# Reading a nanobody interface on a DUF4031 protein

The starting design is a 117-residue nanobody modelled against a DUF4031 domain-containing protein from Actinomycetes.

Target sequence: MTLYIDPPNWPGHGRMWSHLVSDVSFEELHAGAAAIGCPPRAFDGDHYDIPAERYADAVAAGAVEVGSKELVQRLTAAGLRRPKGRPRA

Starting nanobody: EVQLVESGGGLVQPGGSLRLSCAASGGTSDTYGWGWFRQAPGKEREFVAAILTDDGTTAYADSVKGRFTISADNSKNTAYLQMNSLKPEDTAVYYCAKSSYSGTLDWGQGTLVTVSS

The nanobody lies along a target helix running from about E27 to I36. Its CDR2 loop and neighbouring framework cover target E27, E28, H30 and A31, while other framework residues meet target M1, A35, I36 and A61. CDR1 and CDR3 gather around the helix's end and target P40, with CDR3 extending to target R54. Numbering is sequential along each chain, not by an antibody scheme, and every mutation is in the nanobody.

All structures and binding outcomes here are predictions from a modelled interface, not measurements. Each round starts from the best design so far and is compared with it.

## Round 1: G35R

What happens when G35 in CDR1 becomes arginine?

Result: The variant is expected to be a much weaker binder and is dropped. Glycine only grazes target A35, and with arginine the model finds no reliable pose. A long, charged side chain probably has no room against this helix.

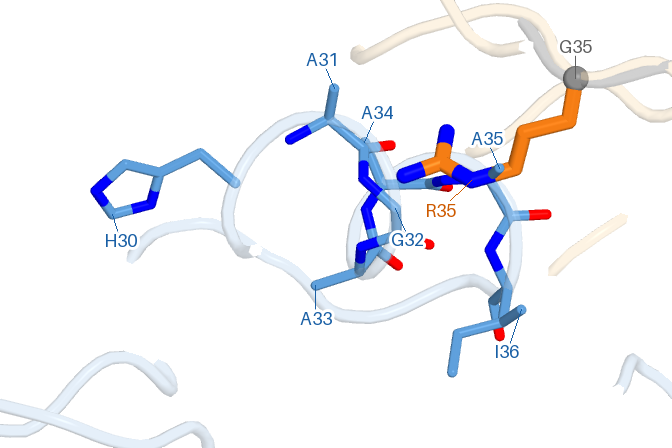
G35R overlaid on the earlier pose near target A31 to I36, with the old side chain gray, the new one orange and target residues blue. In every panel, a dashed line is a polar contact in that particular model; the description keeps to bonds found in a majority of the models.

## Round 2: S99T

What does S99T, an added methyl group in CDR3, do?

Result: The design is expected to be a stronger binder, and T99 is kept. Serine hydrogen-bonds to the backbone of target A34. Threonine retains that bond, adds one to the backbone of target G37 and packs against that glycine. A small hydroxyl side chain seems suited to the exposed backbone where the helix ends.

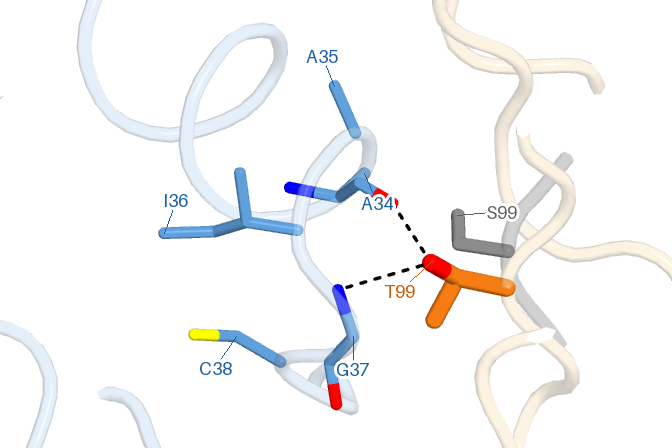
S99T beside target A34 to C38.

## Round 3: L52N and T99Y

How does the design fare with L52N in CDR2 and T99Y in CDR3?

Result: A much weaker binder is expected, so neither mutation stays. Leucine rests on target H30 and A31, and threonine bonds to the target backbone, but the variant has no dependable pose. Lost hydrophobic packing or crowding by tyrosine could be responsible; this round cannot separate them.

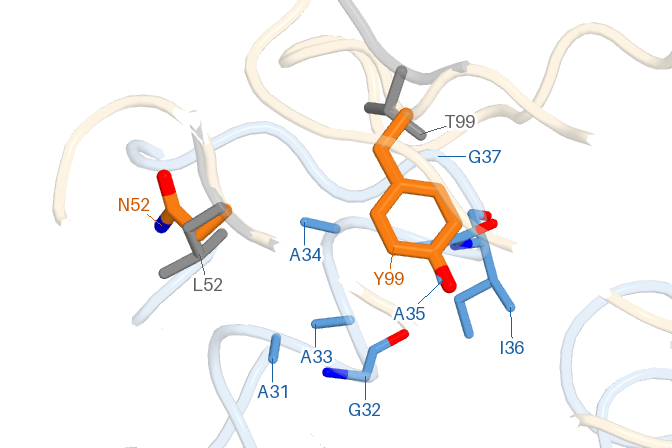
T99Y and L52N overlaid on the earlier pose along target A31 to G37.

## Round 4: Y32F

What follows when Y32F removes a hydroxyl from CDR1?

Result: This variant is expected to be a weaker binder and is set aside. Both rings lie against target A34 and P40, and nanobody T99 even gains packing on A34. The contacts do not explain the decline.

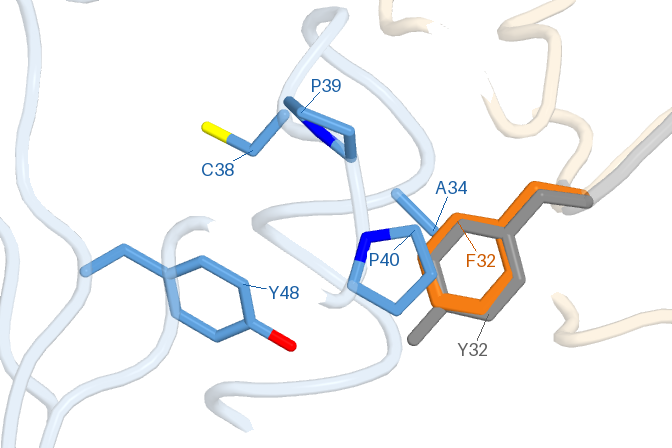
Y32F near target A34, P40 and Y48.

## Round 5: G33L, Y101A and G103Y

What comes of combining G33L in CDR1 with Y101A and G103Y in CDR3?

Result: The combination is expected to be a far weaker binder and is discarded. Beforehand, nanobody G33 brushes target A34, Y101 packs on target P40, and the G103 backbone bonds to target R54. Afterwards no convincing pose emerges. Added bulk or the loss of the Y101 ring may matter, but no mutation can be singled out.

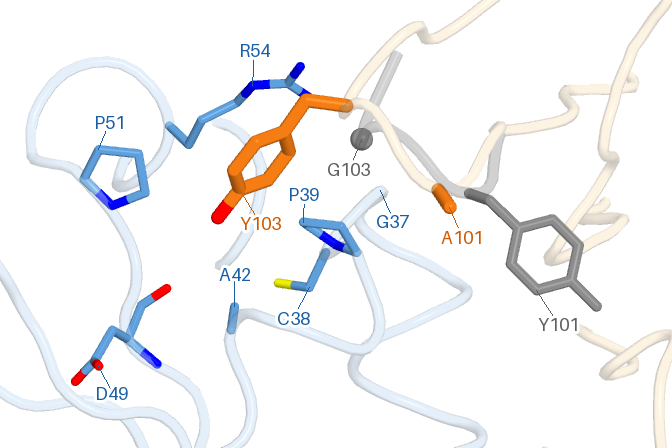
G103Y and Y101A near target G37, P39 and R54.

## Round 6: A50P, L52I and L105I

What about A50P and L52I in CDR2, with L105I in CDR3?

Result: Together they yield what is expected to be a stronger binder, and all three carry forward. Alanine touches target A31, whereas proline also reaches target M1 and G32. I52 adds target A34 to leucine's contacts with H30 and A31. I105 keeps target I36 but gives up G37.

Nanobody F47 also gains target L3, G32 and I36, while nanobody T99 and S102 lose hydrogen bonds to target G37 and R41, respectively. Broader hydrophobic packing plausibly outweighs those losses, though the credit belongs to the set.

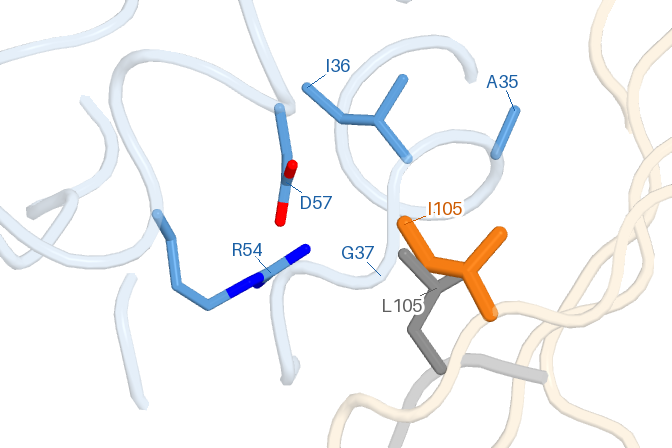
L105I near target I36, G37 and R54.

## Round 7: T57V

How does CDR2 respond to T57V?

Result: Valine is expected to make a weaker binder, so threonine remains. Both pack against target E27, leaving no contact change to explain the outcome. A hydroxyl may simply suit that charged neighbour better than a methyl does.

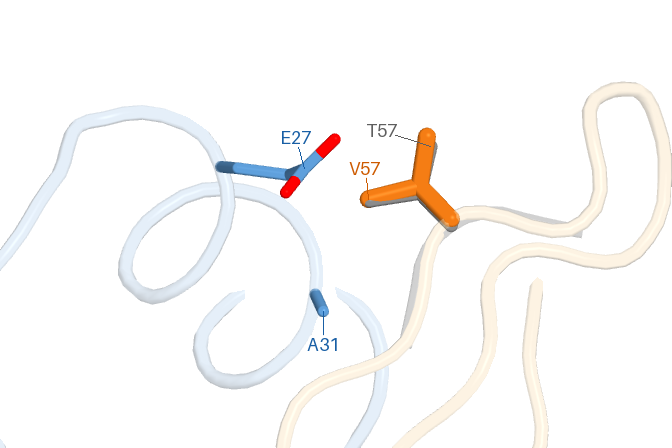
T57V beside target E27 and A31.

## Round 8: I52D

What if I52 in CDR2 becomes aspartate?

Result: The design is expected to be a much weaker binder, and I52 stays. Isoleucine covers target H30, A31 and A34; aspartate gives no trustworthy pose. Burying a charge against this largely nonpolar patch is probably costly.

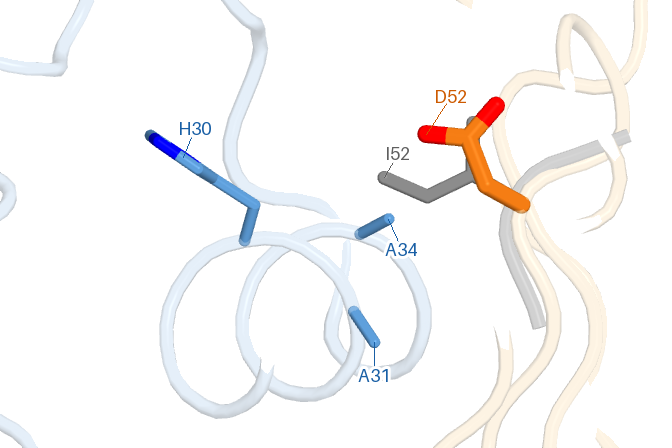
I52D overlaid on the earlier pose by target H30, A31 and A34.

## Round 9: T99Y

What does T99Y in CDR3 do by itself?

Result: Alone, it is expected to give a far weaker binder and is rejected. Threonine now bonds to the target A34 backbone and packs on A34, A35 and G37. With tyrosine the model cannot settle on a pose, suggesting that the ring is too large. This mutation could suffice to explain round 3.

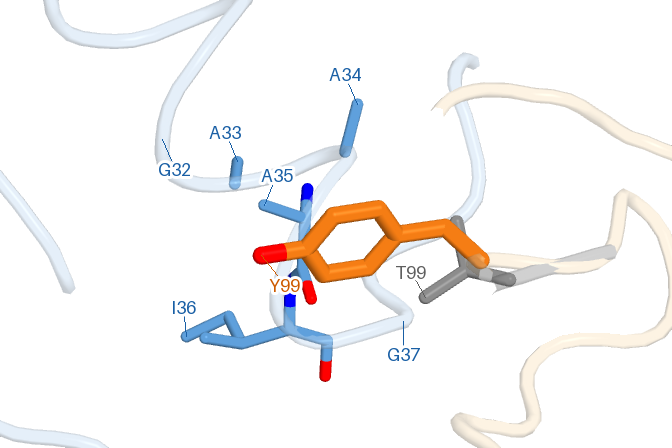
T99Y overlaid on the earlier pose along target G32 to G37.

## Round 10: T99M

And what of methionine at the same position?

Result: T99M is also expected to be a much weaker binder and is not kept. No reliable pose replaces threonine's fit at the end of the target helix. Methionine is flexible, but longer and without a hydroxyl, so the site appears to want both compactness and a hydrogen bond.

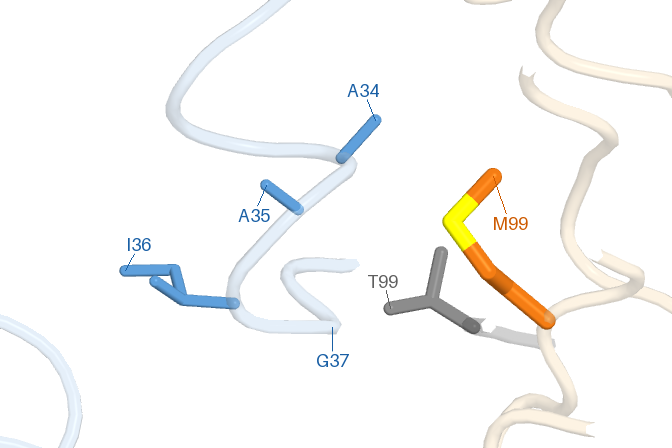
T99M beside target A34 to G37.

## Round 11: Y32F

How does Y32F fare now that the round 6 mutations are present?

Result: This time a far weaker binder is expected, and tyrosine stays. Either ring again packs on target A34 and P40. The contacts explain neither the loss nor its greater size.

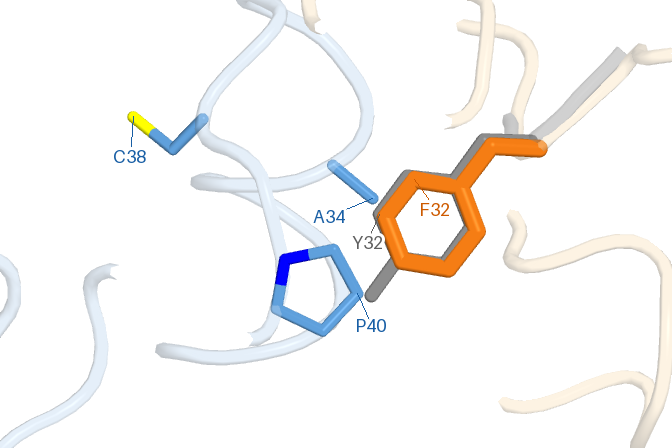
Y32F near target A34, C38 and P40.

## Round 12: G35H

What happens with histidine in place of G35 in CDR1?

Result: G35H is expected to be a much weaker binder and is dropped. Glycine's faint contact with target A35 gives way to an uncertain pose. Like arginine, histidine probably needs more space than there is.

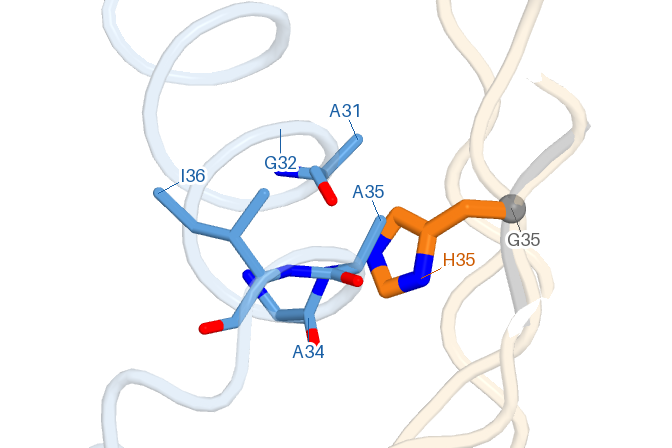
G35H overlaid on the earlier pose near target A31, A35 and I36.

## Round 13: G35V

How does the smaller, nonpolar G35V compare?

Result: It too is expected to be a far weaker binder, so glycine remains. Even valine opposite target A35 leaves no credible pose. Since charged, aromatic and aliphatic replacements all fare poorly, size or backbone flexibility is the likely constraint.

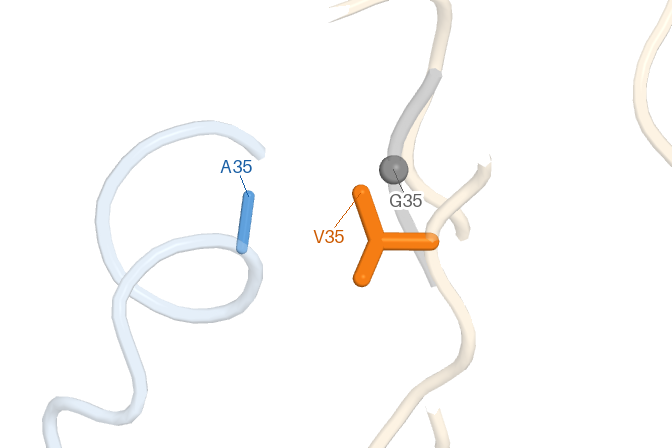
G35V beside target A35.

## Round 14: Y32Q

What does glutamine do in place of Y32 in CDR1?

Result: The variant is expected to be about as strong a binder, and Y32 is retained. Glutamine keeps the packing on target A34 and trades the P40 contact for a hydrogen bond to the target C38 backbone. Nanobody T99 loses its packing on A34. Set beside phenylalanine, this suggests that a polar group matters more here than a ring.

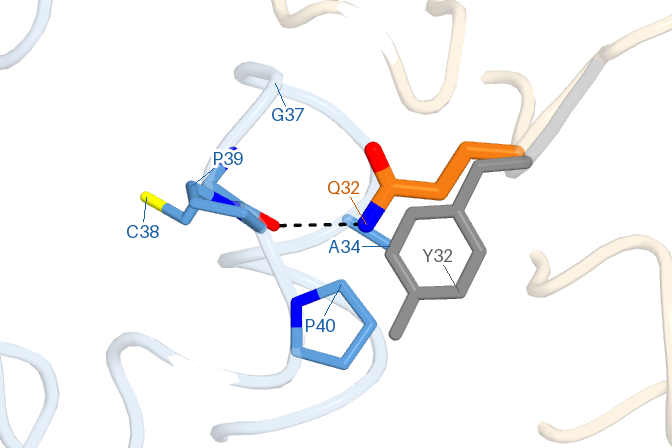
Y32Q near target A34, C38 and P40.

## Round 15: Y101E and G103W

What results from pairing Y101E with G103W in CDR3?

Result: The pair is expected to make a stronger binder, and both are kept. Glutamate packs on target P40, as tyrosine does. G103 by now only skims target G37 and R54, whereas tryptophan packs against target C38, P39, A42, I50, P51 and R54. Its backbone also hydrogen-bonds to R54 and to the G37 backbone. The large ring filling this mostly nonpolar hollow is a plausible cause, although neither mutation is tested alone.

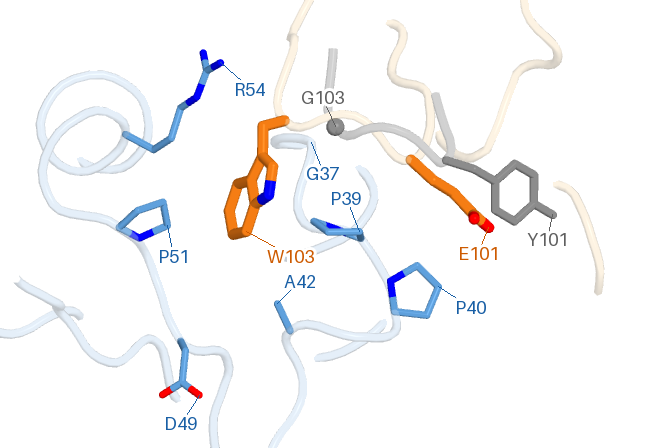
G103W and Y101E near target P39, P40, P51 and R54.

## Round 16: P50K and W103N

What is the effect of P50K in CDR2 together with W103N in CDR3?

Result: A much weaker binder is expected, and both are discarded. Proline fits against target M1, A31 and G32, and tryptophan spans the hollow by target P39 and P51. The variant has no dependable pose. Lysine brings charge to a nonpolar patch and asparagine offers far less surface, so either could be responsible.

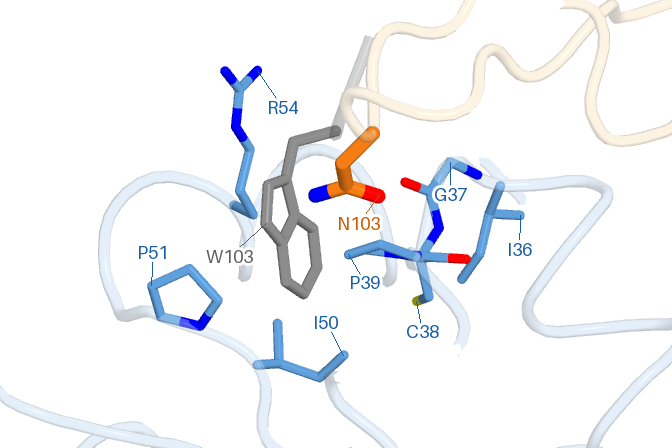
W103N overlaid on the earlier pose near target P39, I50, P51 and R54.

## Round 17: W34L

What happens when W34 in CDR1 becomes leucine?

Result: The design is expected to be a far weaker binder, so W34 stays. Tryptophan scarcely meets target A35, and leucine makes no consistent target contact. So small a change cannot explain the loss; tryptophan may instead support the loop's shape.

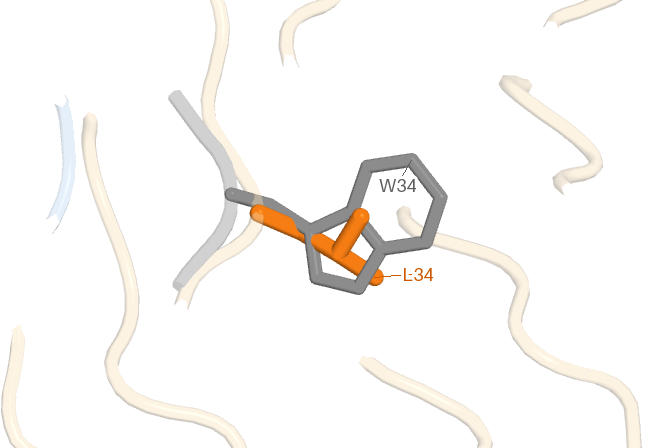
W34L, with no target residue close enough to be drawn.

## The best design overall

The round 15 design carries A50P, L52I, S99T, Y101E, G103W and L105I. It is expected to be a much stronger binder than the starting nanobody, and its interface is modelled with confidence.

Final nanobody: EVQLVESGGGLVQPGGSLRLSCAASGGTSDTYGWGWFRQAPGKEREFVAPIITDDGTTAYADSVKGRFTISADNSKNTAYLQMNSLKPEDTAVYYCAKTSESWTIDWGQGTLVTVSS

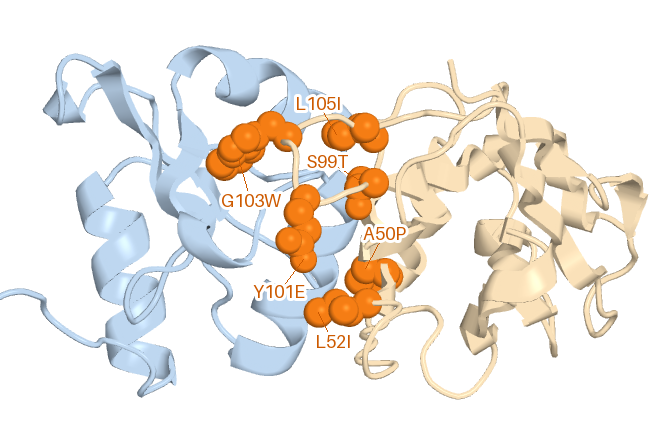
The final complex, with the target pale blue, the nanobody pale orange and side chains that differ from the start as orange spheres.

## What does this target want from a binder?

The predictions favor close hydrophobic packing along the target's alanine-rich helix, supplied by nanobody P50, I52, I105 and framework F37 and F47. Nanobody F37, R45 and W107 also meet target A61, while Y60 pairs backbones with target M1.

They favor a small hydroxyl side chain at nanobody position 99, preferably threonine, bonding to the target A34 backbone. The best design places W103 in the hollow lined by target P39, I50, P51 and R54, with E101 on target P40. Polar groups appear useful at nanobody position 32, as tyrosine or glutamine, and at 57, as threonine.

The predictions argue against replacing nanobody G35 or W34, despite their faint contacts, and against bulk at position 99, aspartate at 52, phenylalanine at 32 and valine at 57.